# Fitting a helical minibinder to a DUF177 protein

How do you grip a surface that mixes acidic loops with exposed nonpolar side chains? Charged groups give up water reluctantly, while nonpolar ones need a partner of matching shape. That is the problem posed by our target, a DUF177 domain-containing protein from Bacteroidota.

Here is the target: MKGLREYVIPFIGLKNGLHHFNFEIGAPFFSHFPDSLIRECGLFVDLAFDKKERLFVLNFDISGTISTECDRCGQALDLPIHGNHTLYVKKGEQPEEEDEEEDITWIADGESELDTSEWIYEFIHLSIPVRKLHPDLADGTPGCNPDILARLGHNEDQPKDSDPRWDQLRTIIKDK

And here is our starting binder, 75 residues long: QRKFKRRKIFRKVIRKLKKTQLGKRFRREFRKLFRKLKGTNDPEEFKEVLREYRKKFRIFLILLFYKLIRLLRKQ

Modelled complex:
Amino acid sequence: MKGLREYVIPFIGLKNGLHHFNFEIGAPFFSHFPDSLIRECGLFVDLAFDKKERLFVLNFDISGTISTECDRCGQALDLPIHGNHTLYVKKGEQPEEEDEEEDITWIADGESELDTSEWIYEFIHLSIPVRKLHPDLADGTPGCNPDILARLGHNEDQPKDSDPRWDQLRTIIKDK
Amino acid sequence: QRKFKRRKIFRKVIRKLKKTQLGKRFRREFRKLFRKLKGTNDPEEFKEVLREYRKKFRIFLILLFYKLIRLLRKQ
């Protein structure tokens, strides 16, 4: 994968200590990931790679914008995103039983390089806000096109909130 | 026989997927959701929590499905 080689860290040639790798991420990066939700973007990833004797600590700092659609009005939106994700890499075989609270990834003892491209792809997607909305105006009103909002606001029927299946689910969860 | 072999392969791949950083993060988010739902007494807040997490889990499920397919191809 020649197009993703820049995301491979040849850690065997690095001294112990902190190293920074900076990546510009745009549409060409996502061409390697055909299931991506992101089409156009201008993102920057600062990877802080801390090489220790038996442990690598990787911190991904993600910032920039993605081109997407507003969840409220459906119109185009250039959405700023920010994310910070840490994971740990250890050499050895992955144990059968492992603490799920630690983001530890295991690599074989003979490895000399580390491909970070899939982690970058995943962490960018995980940094997309749950709600993708045009920002509100200074007076607190929605920043979406008011004509679009007016058309959406004419839908008065909402019988979905009385679904008896959610009452059943609520009871099951409370009993646990 | 072939049906049992496919089930064994799927179980092995699912265990492997659970051990990835993506799988671990998904399970942690699921536990956070479950705790939040148990602590919610207001039915309208309960519904809002489910709606919000459904959107978050959509991204996780897309990423997990892609990773699952890639792991199956390595078998």

Every structure and every effect on binding here comes from computational prediction, with no laboratory measurement behind it. Each round mutates the reference, meaning the best design so far.

## K19L+L22Q

We begin with K19L+L22Q, which scores far below the reference. Binder K19 hydrogen-bonds to the backbone of target Q94 and pairs with target E96, while binder L22 rests against target E122. The mutant cannot be placed reliably, and we cannot divide the blame between its mutations.

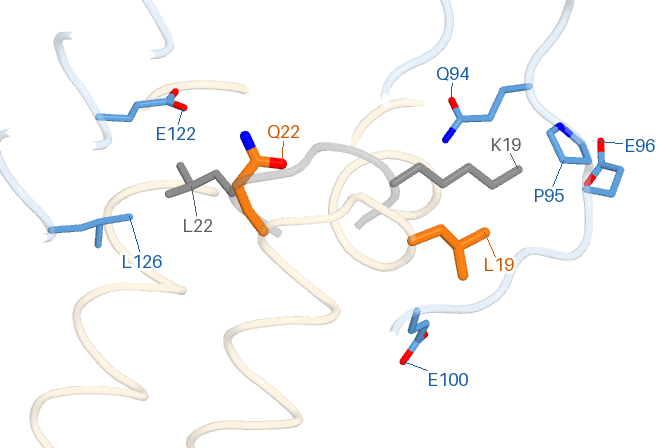
K19L+L22Q laid onto the earlier pose near target Q94, E96 and E122, with old side chains gray, new ones orange and target residues blue. In every panel, a dashed line is a polar contact in that particular model; some don't hold up in repeat predictions, and the text doesn't count them.

## L22G

With L22G alone, predicted binding is sharply reduced. Glycine removes the side chain that lies against target E122, and no dependable pose emerges. Lost packing could be responsible, as could glycine's tendency to loosen a helix.

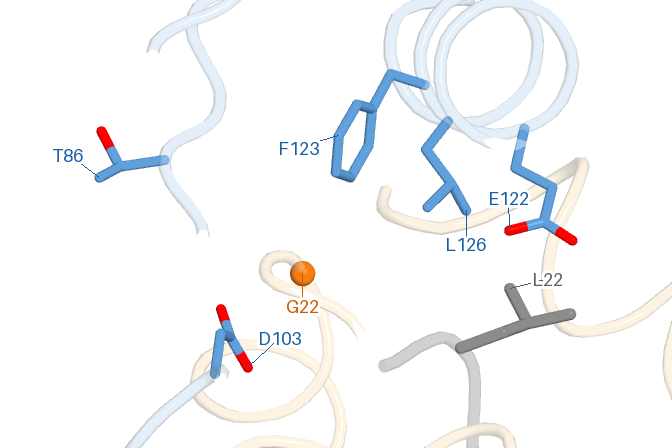
L22G laid onto the earlier pose, near target E122, F123 and L126.

## F26Y

F26Y leaves predicted binding essentially unchanged. Neither ring keeps contact with the target from this spot on the binder's second helix, so the added hydroxyl apparently has little to offer.

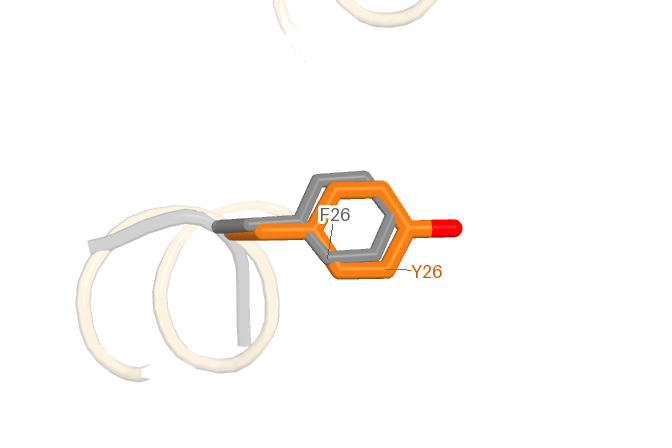
F26Y, with the old binder laid onto the new pose and no target residue close enough to draw.

## K38R

K38R scores about level with the reference. The lysine has no lasting partner, whereas arginine touches target I173 and K176 and hydrogen-bonds to their backbones. These additions near the target's C terminus bring no evident benefit, and the lysine stays.

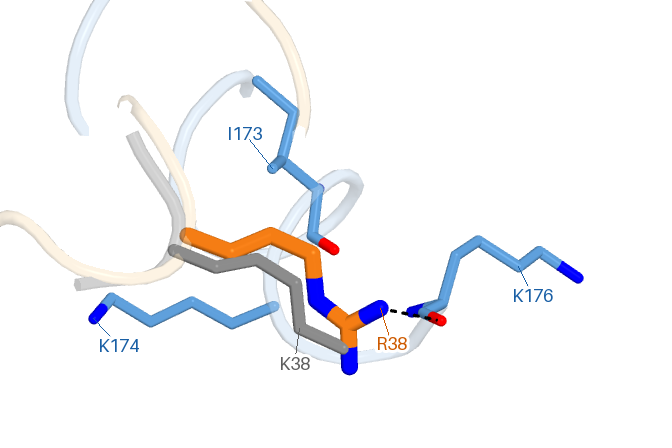
K38R beside target I173, K174 and K176.

## L63R

L63R is predicted to destabilize the complex severely. On the binder's third helix, L63 nestles against target Y121, H125 and L126. With arginine there is no convincing pose, plausibly because a charge is costly to bury on that largely nonpolar patch.

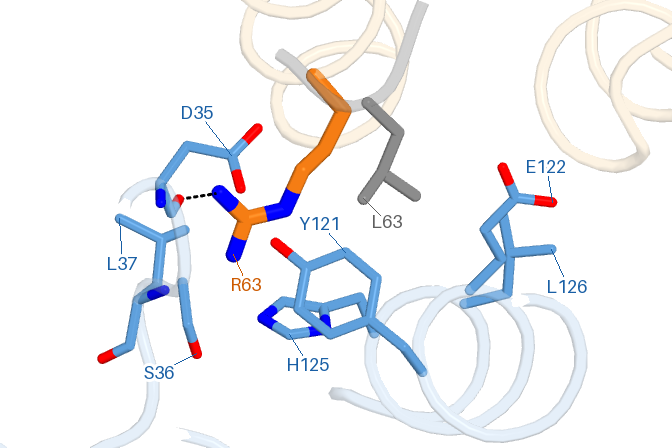
L63R with target Y121, E122, H125 and L126.

## R28E+E52R

R28E+E52R, a pair of charge reversals, scores far below the reference. Binder R28 engages target E100, E101 and D103; glutamate loses them all, and the salt bridges from binder K24 and R25 go too. Binder position 52 only grazes target V130 either way. Repulsion from the acidic loop is a likely cause, though neither mutation is tested alone.

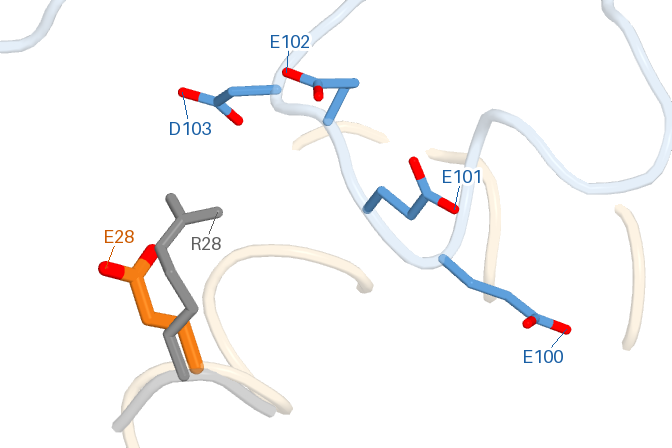
R28E beside target E100, E101, E102 and D103.

## R51Y

With R51Y, predicted binding is improved. The arginine has no steady partner, but tyrosine lies against target R131. Binder E52 also settles onto target V130, while binder Y66 leaves target D35. An aromatic ring probably makes a better neighbor for the target's arginine than another positive charge does. We carry R51Y forward in the new reference.

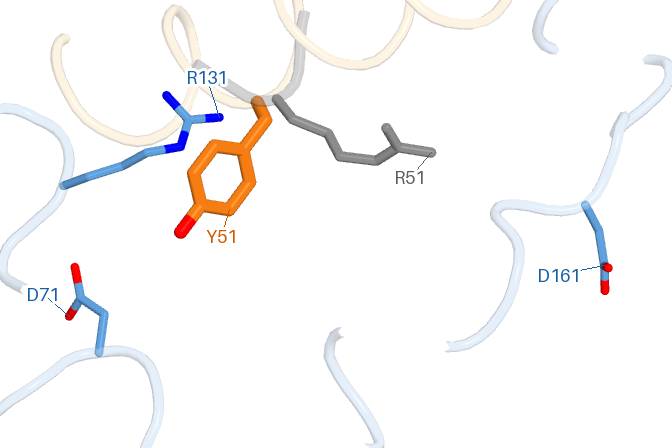
R51Y with target D71, R131 and D161.

## R25Q+K47A

R25Q+K47A greatly reduces predicted binding. Binder R25 hydrogen-bonds to target H85 and the T86 backbone and forms a salt bridge with target D103; glutamine merely brushes target F123 and L126. Binder position 47 makes only glancing contact before and after. The pose shifts and other links to the acidic loop disappear, suggesting an anchoring role for the arginine, although K47A may contribute.

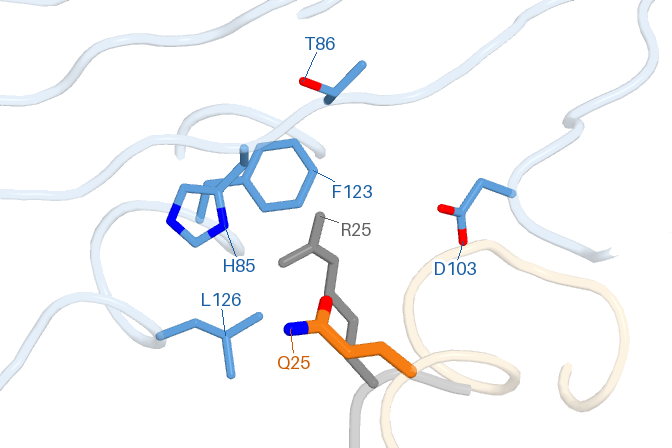
R25Q with target H85, T86, D103 and F123.

## F34I+L37M

Predicted binding is about the same for F34I+L37M. Binder position 34 gives up its packing against target K176, while methionine keeps the leucine's contact with target I173 and adds a backbone hydrogen bond to target K174. Again, rearranging contacts with this tail makes little difference, and the reference stands.

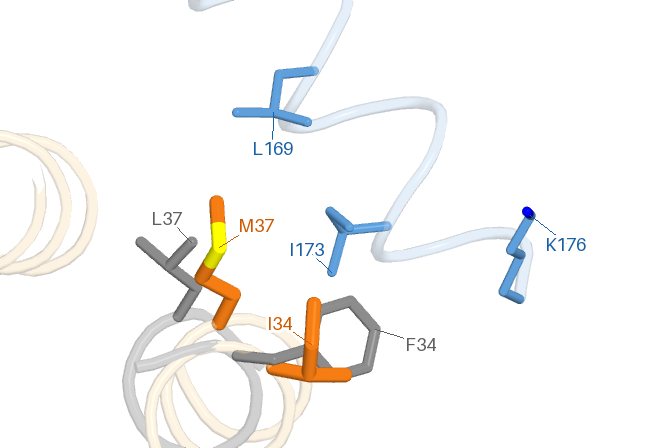
F34I+L37M near target L169, I173 and K176.

## K56Y

K56Y scores far below the reference. Both side chains lie against target V130, so that contact alone explains little. Elsewhere, binder R25 loses target T86 and F123, and binder E52 comes off target V130. Perhaps the bulky ring changes how the helices sit.

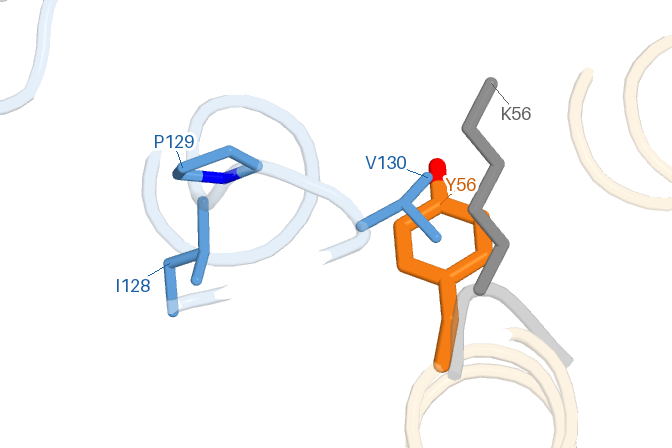
K56Y beside target I128, P129 and V130.

## R25L+K67N

R25L+K67N is predicted to destabilize the complex greatly. In the reference, binder R25 pairs with target D103, and binder K67 with target E118 and E122. Both replacements are neutral, and the mutant has no trustworthy pose. Lost charge pairing is a reasonable inference, with each mutation's share unknown.

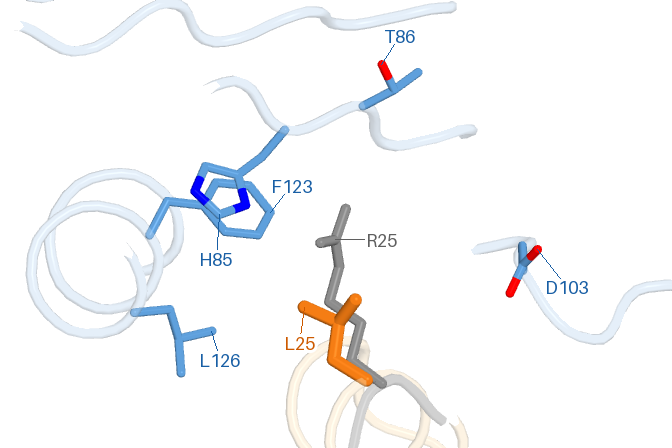
R25L with target H85, T86, D103 and F123.

## R70Y

For R70Y, predicted binding is strongly reduced. Binder R70 lies along target E118 and forms a salt bridge with it, whereas tyrosine hardly reaches it. This acidic stretch of target helix seems to need a positive partner.

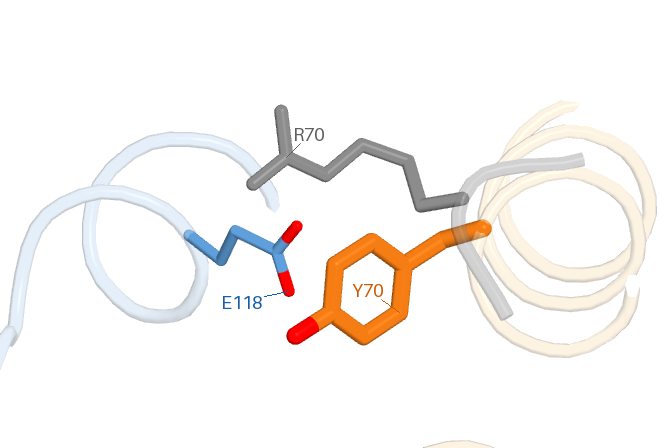
R70Y beside target E118.

## L37W+E52A

L37W+E52A scores a long way below the reference. Tryptophan keeps the leucine's contact with target I173, but alanine nearly loses target V130, and binder R28 sheds contacts with target E100 and E101. Added bulk, lost packing or both could be at work.

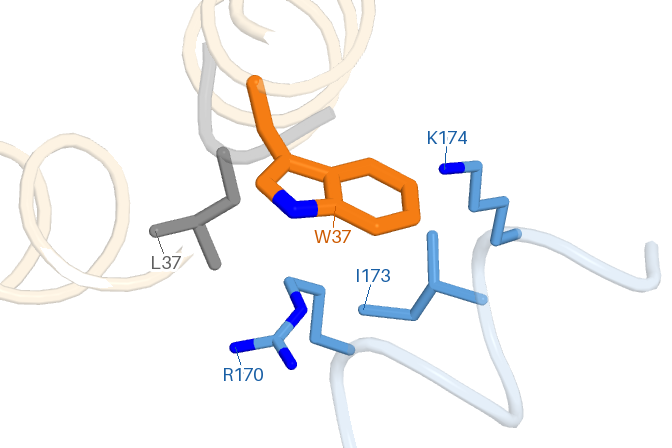
L37W near target R170, I173 and K174.

## K67Y

K67Y brings a large reduction in predicted binding. Tyrosine cannot reproduce the lysine's salt bridges to target E118 and E122, and the binder's placement becomes uncertain. Both neutral replacements at this position fit a need for positive charge, and this time no second mutation clouds the result.

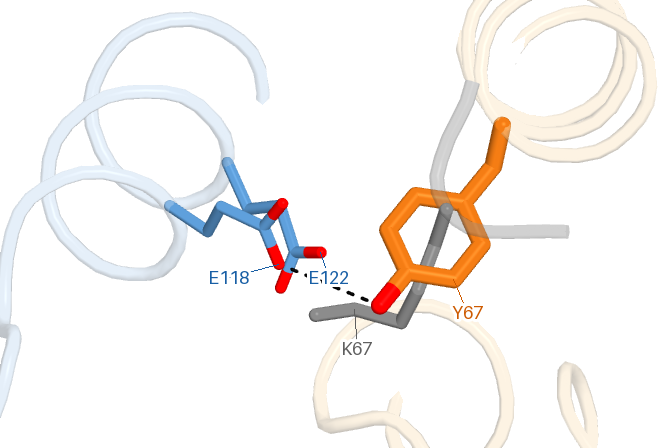
K67Y with target E118 and E122.

## K55V+Y66Q

K55V+Y66Q is predicted to stabilize the complex. Valine gives up the lysine's salt bridge to target D71 but still touches target V130. Glutamine trades the tyrosine's packing against target F33 and P34 for hydrogen bonds to target Y121 and the D35 backbone. Binder Y51 also gains target V130, and binder R70 pairs with target E122. A compact nonpolar contact and well-placed hydrogen bonds may both help, but we cannot separate them. Both mutations join R51Y in the reference.

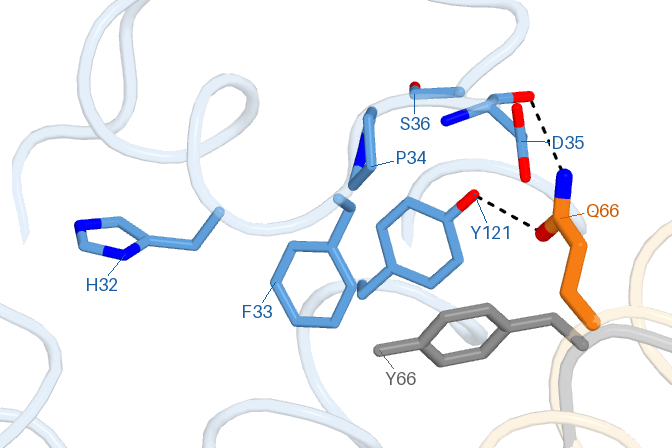
Y66Q with target F33, P34, D35 and Y121.

## L68F

L68F scores on a par with the reference. Neither side chain holds a contact with the target, which probably explains the indifference. We keep the leucine.

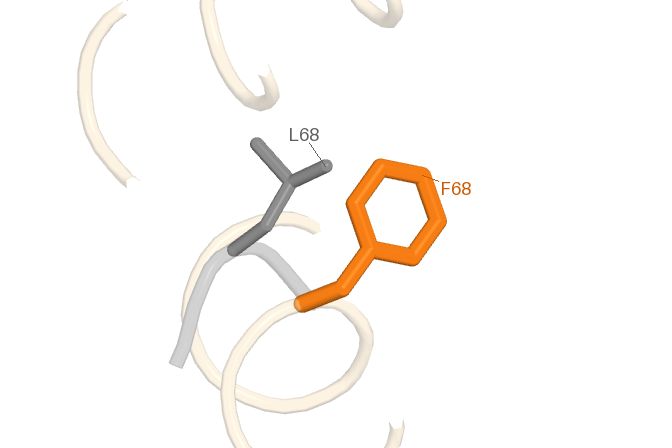
L68F, with no target residue near enough to draw.

## L22Y

With L22Y, predicted binding is greatly reduced. Tyrosine still lies against target E122 and even hydrogen-bonds to it, but binder K67 loses its salt bridge to that glutamate, and binder R25 loses its bond to target T86. Taken with the glycine and glutamine variants, this suggests that leucine's size and nonpolar character suit the position.

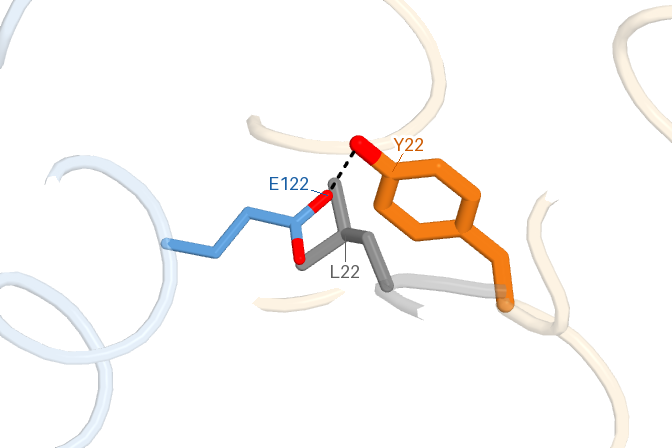
L22Y beside target E122, with the old binder laid onto the new pose.

## I59M

I59M leaves predicted binding practically unchanged. Methionine keeps the contact with target H125 and also reaches target L37, which binder I62 then releases. It looks like an even exchange, and the mutation is not kept.

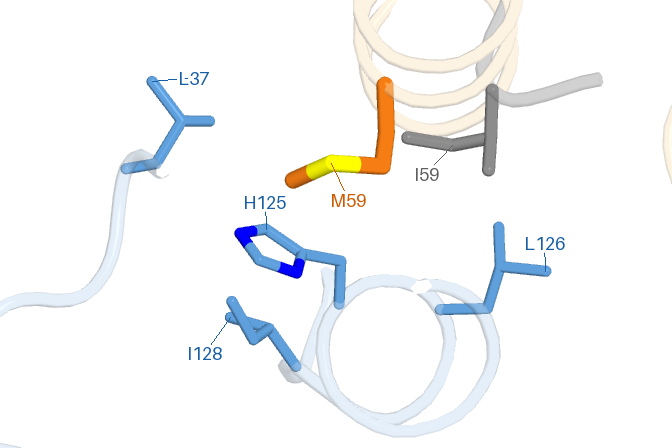
I59M with target L37, H125, L126 and I128.

## R51Y+K55V+Y66Q

Our best design overall carries R51Y+K55V+Y66Q. It scores far above the starting binder, and its interface is predicted with confidence.

Here is its sequence: QRKFKRRKIFRKVIRKLKKTQLGKRFRREFRKLFRKLKGTNDPEEFKEVLYEYRVKFRIFLILLFQKLIRLLRKQ

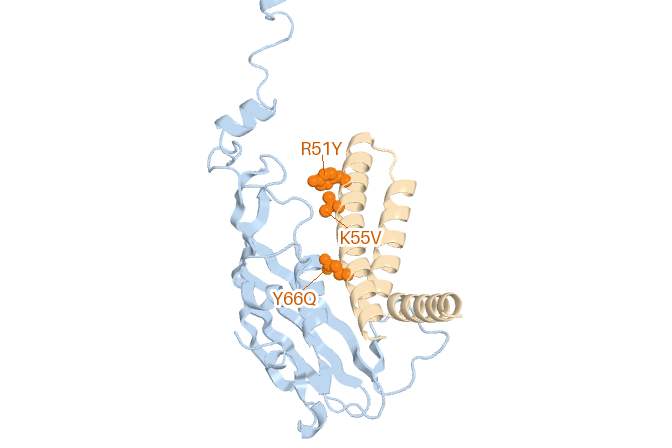
The whole final complex, with the target pale blue, the binder pale orange and side chains that differ from the start as orange spheres.

So what does this target want? The predictions favor positive side chains facing its acids: binder K24, R25, R27, R28 and R31 along the target loop from E98 to D103, and binder K67 and R70 opposite target E118 and E122.

They also favor fitted nonpolar packing, with binder L22 against target E122 and binder I59, F60 and L63 across target Y121, H125 and L126. Around that core, they prefer tyrosine at binder position 51 against target R131, and the combination of a compact valine at binder position 55 with a hydrogen-bonding glutamine at 66.

They argue against neutralizing or reversing the charges that face those acids, putting a charge at binder position 63, replacing the leucine at 22, or placing a bulky ring at 56. And extra contacts with the target's tail are, by themselves, no reason to expect tighter binding.